Editing a nanobody against the alkylated DNA nucleotide flippase Atl1

Target, Atl1 from Frigoribacterium sp. CG_9.8: MLAVVEAIPPGRVVTYGDVAAAVGSHAARAVGQTLAHYGSELPWWRVIRASGHPAVDHESQALEQFRAESTPLIRSASGVFRVDLPAARWFP

Starting nanobody, numbered sequentially along the chain: QVQLQESGGGLVQPGGSLRLSCAASGSISSAYETGWYRQPPGKQREWVATINRRGTIYYADSVKGRFAISRDNAKNTVYLQMNDLKPEDTAVYYCNALYRSRNSWGQGTQVTVSS

Co-folded model of the target and the binder:
């Protein structure tokens, strides 16, 4: 699991489900728990929810990284950002 | 916080080569990633190449086979060898180091590819 996350290039993202599938697991929730434990050592913002949202409670930190990496984003009418998943999705 | 300083930019003809260097004030072996981005005139900054903590290297499709990133941990320096340069490679090139979700950036070095 850690190796899969480390391999995600800058400006690209995967979903929690994508990571789970890459390691032969069907439990995207378990991926989220593992990232919560090791996240400070990984590019955790590159793993997002299928909706395009980054990890809960880390939205501003993730946005800073997305802007630094030129990750494709969608701005809603309310000004809230989400990752443009079709444009940014990377397949391990 | 690590300070980064790029060098080696310049004017070169199409088909030519340049080698960029990025000197860091601290250890780059502890960075999760080190790499290069570029900002072409009138465009947003785009990723070029990365070498991660494990030594794995990734390139943008537009530079694969022409550019080579390398790292000398003893010298705290990251290099970008640019071969077969094309006019579309014209940009300000920035060195980047990523430490625990913090990005450090150099000030950039201009590369101009023109006949």

All structures and binding outcomes here are computed predictions, with no measurements behind them.

1. Binder Y32, in CDR1, rests against target E41. What does Y32R do? Result: The edit is predicted to be neutral and is not kept. R32 forms a salt bridge and a backbone hydrogen bond with target E41 and contacts L42, while binder Y58 reaches target P9. The cost of immobilizing a flexible, charged side chain may offset these gains.

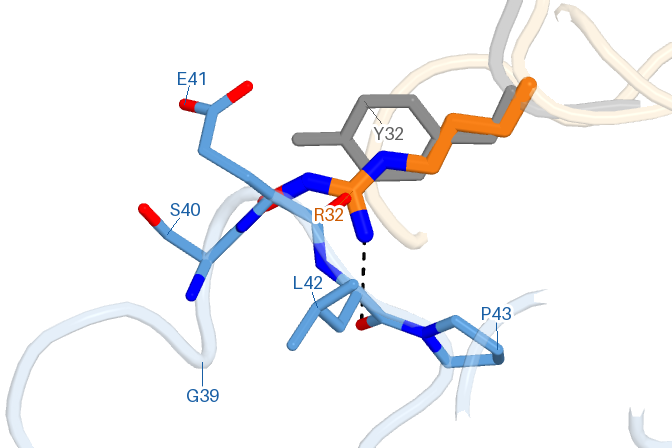
Y32R near target G39 to P43, with the old side chain gray, the new one orange and target residues blue. Dashes in these pictures mark polar contacts in a single prediction; the text follows the consensus of the predictions, so the two can differ.

2. Binder E33, in CDR1, forms a salt bridge with target R46, and binder S101, in CDR3, hydrogen-bonds to target W44 and Q65. How does E33Q+S101G fare? Result: The pair scores below the starting design and is dropped. Neither new residue can be placed reliably, and this round alone cannot say which edit is responsible.

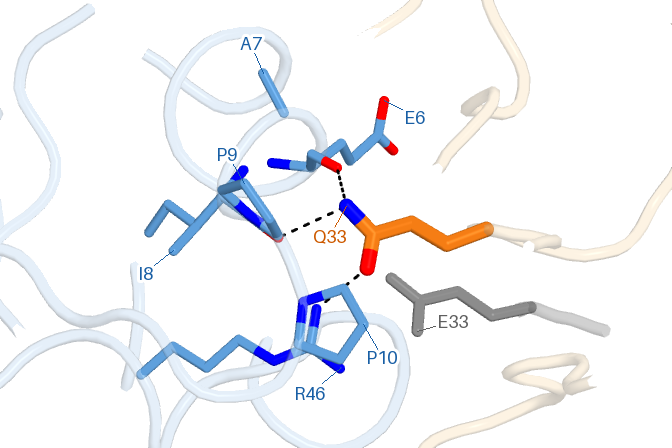
E33Q with target E6 to P10 and R46.

3. What happens when E33N replaces the binder glutamate that pairs with target R46? Result: The edit is computed to be unfavorable, so E33 stays. The modelled pose is uncertain, but asparagine is shorter and uncharged, making loss of the salt bridge a plausible cause.

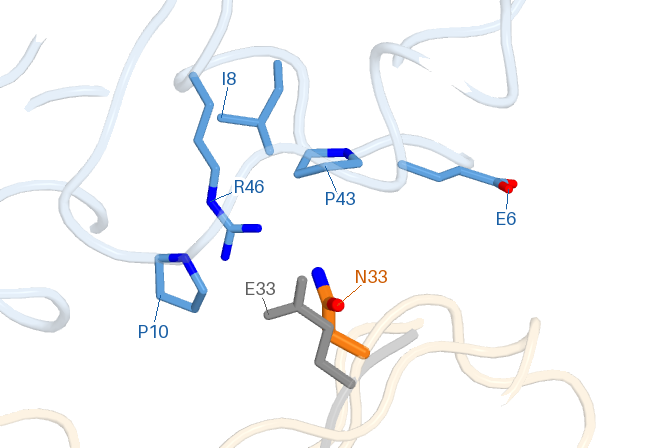
E33N with target E6, I8, P10, P43 and R46.

4. Binder S101 bonds to target W44 through its side chain and to Q65 through its backbone. What does S101G do alone? Result: It scores level with the starting design and is not adopted. G101 only grazes target S40. The serine's bonds appear dispensable, which points to E33Q as the liability in round 2.

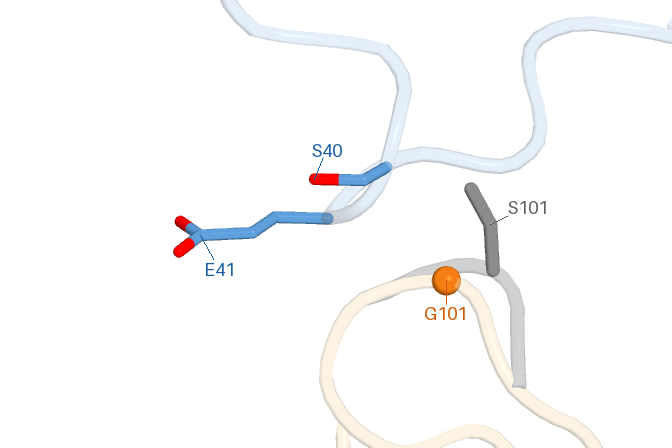
S101G near target S40 and E41, with the old binder overlaid on the new pose.

5. E33Q puts an amide in place of the binder carboxylate facing target R46. How does it fare alone? Result: It is predicted to be deleterious and is discarded. Again no reliable pose emerges. Glutamine matches glutamate in length, so the negative charge is probably what is missed.

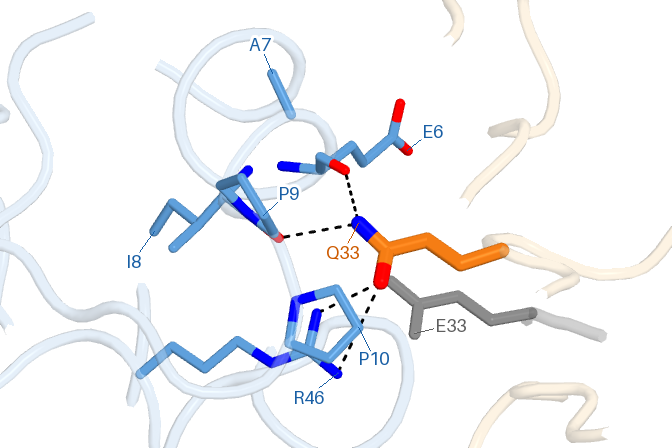
E33Q with target R46 and E6 to P10.

6. Binder Y32 lies against target E41, while binder Y58, in CDR2, contacts target A7 and hydrogen-bonds to its backbone. What follows from Y32W+Y58L? Result: The pair is superior by the score and becomes the best design so far. W32 bonds to the backbone of target S40 and lies against S40, W44 and W45. L58 keeps the contact with target A7 without the hydrogen bond. Nonpolar fit may improve at either site, but this round cannot divide the credit.

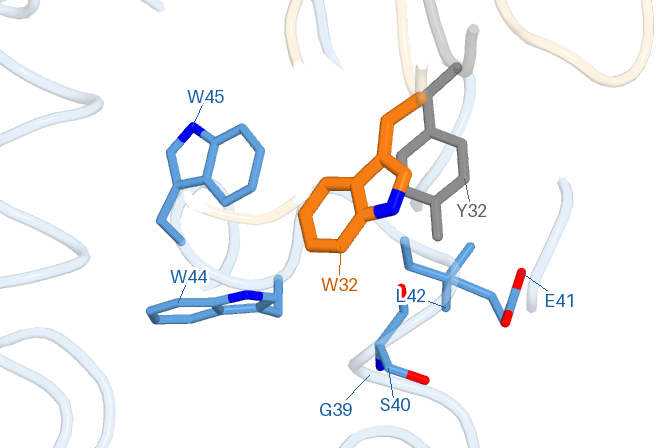
Y32W with target G39 to L42, W44 and W45.

7. Binder I57, in CDR2, has no lasting contact with the target. What is the effect of I57L? Result: The edit is predicted to be beneficial and is carried forward. L57 makes no consistent contact either, but binder N52 gains a hydrogen bond to the backbone of target E6, and binder R53 forms a salt bridge with that glutamate. The effect may be indirect, through the way CDR2 sits.

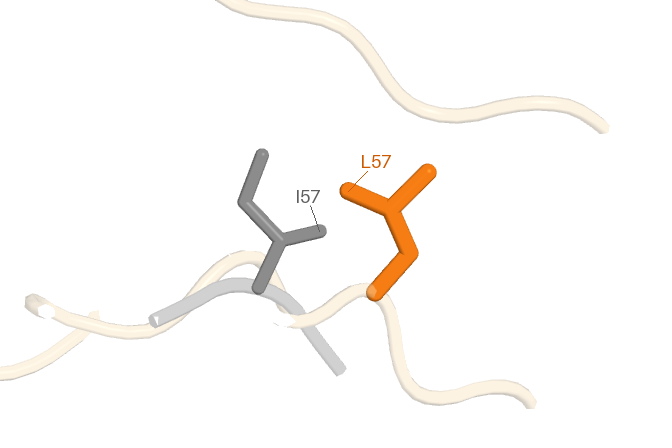
I57L, with no target residue near enough to be drawn.

8. Binder W32 now lies against target S40, E41, L42 and W45. How does W32S compare? Result: It scores above the best design so far and takes its place. S32 just brushes target S40 and E41. Binder N52 and R53 lose their bonds to target E6, and R53 also loses one to the backbone of target E41. The contacts do not explain the gain, though a small polar residue may be easier to accommodate beside this loop.

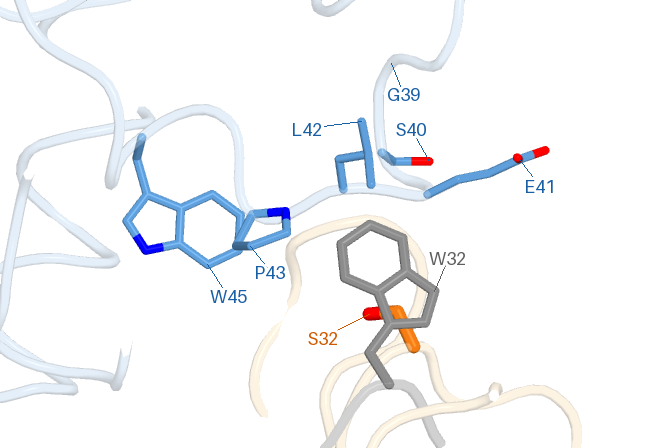
W32S with target G39 to P43 and W45.

9. Binder L58 sits against target A7. What does L58I change? Result: The edit is computed to be neutral, and L58 remains. I58 touches target A7 and P9, and binder E33 is no longer close to the like charge of target E69. Either aliphatic isomer seems to suit this small nonpolar patch.

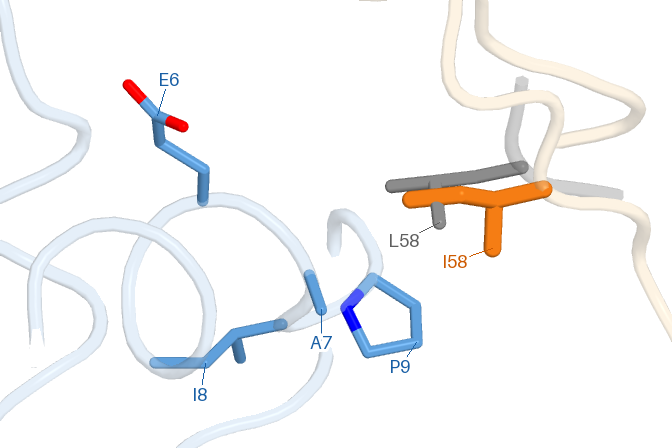
L58I with target E6 to P9.

10. Binder E33 pairs with target R46 near E69, and binder N52, in CDR2, lightly touches target E6. How does E33D+N52S fare? Result: The pair is predicted to be strongly deleterious and is dropped. D33 has no stable target contact, while S52 still only skims target E6. The lost salt bridge is the likelier cause, although the two edits are not separated here.

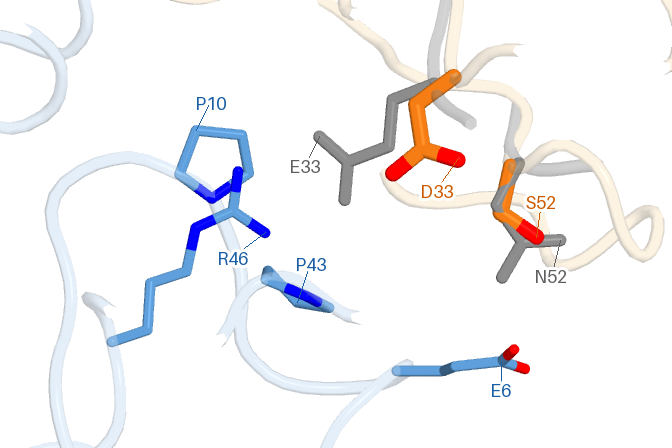
E33D+N52S with target E6, P10, P43 and R46.

11. L58Y returns the original residue to the binder position touching target A7. What is the outcome? Result: Tyrosine is inferior by the score, so leucine stays. Y58 still contacts target A7, here without its earlier hydrogen bond. The patch probably suits a compact aliphatic group better than a phenol ring, which suggests that Y58L contributes to the gain in round 6.

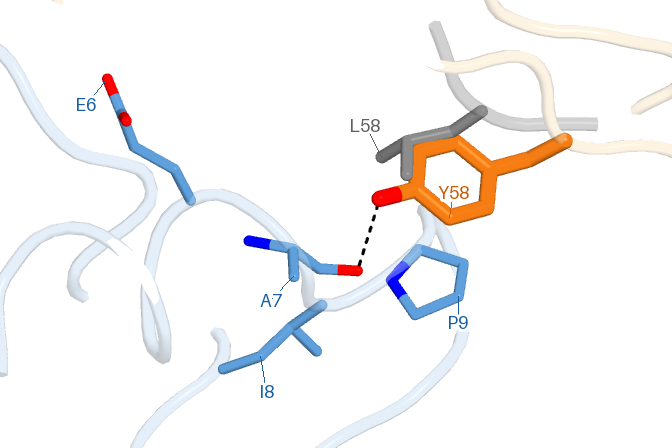
L58Y with target E6 to P9.

12. Binder E33 forms its salt bridge with target R46, close to E69. What does E33D do alone? Result: It scores far below the best design so far and is rejected. Yet D33 retains the bridge, and binder N52 and R53 regain their bonds to target E6, so the contacts do not account for the drop. The shorter side chain may reach target R46 only with poorer geometry. This edit could by itself explain round 10.

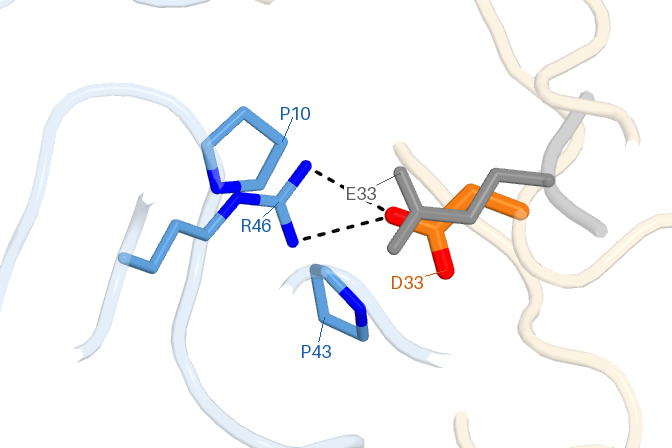
E33D with target P10, P43 and R46.

13. Binder S32 brushes target S40 and E41, and binder L58 contacts target A7. How does S32Y+L58Y compare? Result: The pair is computed to be highly unfavorable and is not kept. Y32 rests on target E41 and L42, Y58 bonds to the backbone of target A7, and binder R53 bonds to that of target E41. The loss exceeds that of L58Y alone, suggesting that a bulky residue 32 adds a cost despite the extra contacts.

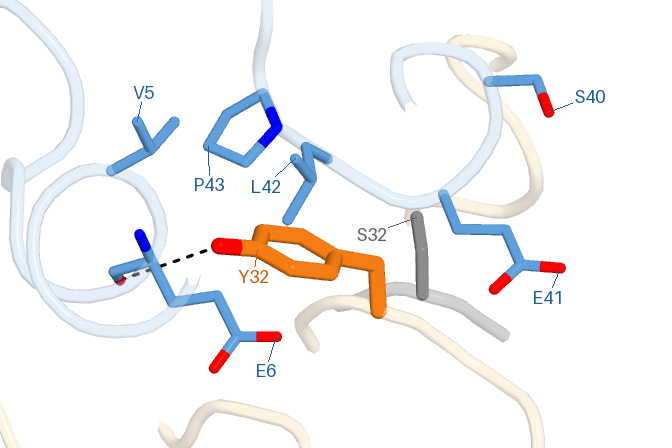
S32Y with target V5, E6 and S40 to P43.

14. Binder L98, in CDR3, leans on target W45. What does L98V do? Result: The edit is computed to be favorable and joins the best design so far. V98 makes only glancing contact with target W45 and Q65. However, binder S32 settles against target E41, binder S101 settles against target W44, and binder R102 gains a salt bridge with target E64. The smaller side chain may let the surrounding loops fit more closely.

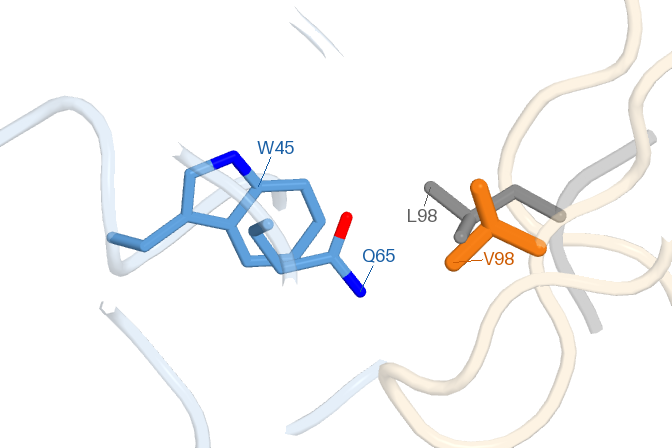
L98V with target W45 and Q65.

15. Binder S32 now bonds to the backbone of target S40 and contacts E41, while binder R102, in CDR3, pairs with target E64. What follows from S32N+R102Y? Result: The pair scores below the best design so far and is set aside. N32 bonds to the backbone of target G39, S40 and L42, but Y102 hardly reaches target E64. Binder Y37 and R53 gain contacts, whereas binder S101 loses its hold on target W44 and binder R45 its bond to target S70. Losing the charge pair may matter, but neither edit is tested alone.

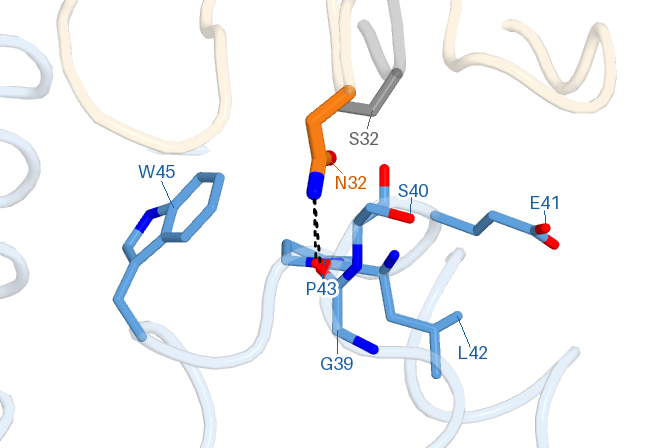
S32N with target G39 to P43 and W45.

16. With V98 in place, binder S32 contacts target S40 and E41, and binder L58 contacts target A7. How does S32Y+L58Y fare in this setting? Result: It is far inferior by the score and is discarded. Y32 spreads over target S40 to P43 and W45, and Y58 stays on target A7. Binder R102 loses its salt bridge with target E64, and binder R54 no longer lies against target E6. The rings may displace the binder from more useful contacts.

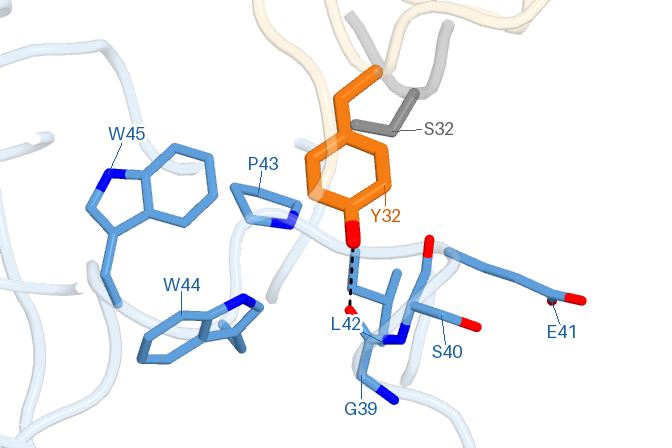
S32Y with target G39 to W45.

The best design overall carries Y32S+I57L+Y58L+L98V and scores far above the start, with a confidently predicted interface. Its sequence is: QVQLQESGGGLVQPGGSLRLSCAASGSISSASETGWYRQPPGKQREWVATINRRGTLLYADSVKGRFAISRDNAKNTVYLQMNDLKPEDTAVYYCNAVYRSRNSWGQGTQVTVSS

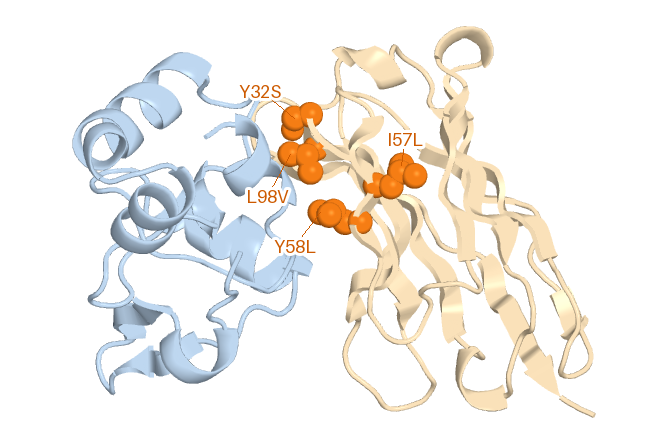
The whole final complex, with the target pale blue, the binder pale orange and side chains that differ from the start as orange spheres.

The predictions favor glutamate at binder position 33, opposite target R46. Both charge and length seem to matter, since glutamine and asparagine score lower and aspartate far lower. They also favor a small serine at 32 beside target S40 and E41, leucine or isoleucine at 58 against target A7, and valine at 98 near target W45. Leucine at 57 appears to help indirectly.

The rest of the modelled interface pairs binder R54 and R102 with target E6 and E64, respectively. Binder W47 covers target P9 and P10, binder W105 rests on target A68, and binder R45 hydrogen-bonds to target A68 and S70. Binder S101 and N103 bond to target Q65, although glycine is tolerated at 101 in the starting design. The other residues in this group are never varied alone.

The predictions disfavor replacing binder E33 or restoring tyrosine at 58, especially together with tyrosine at 32. On this target, a larger side chain with more contacts is no assurance of better predicted binding.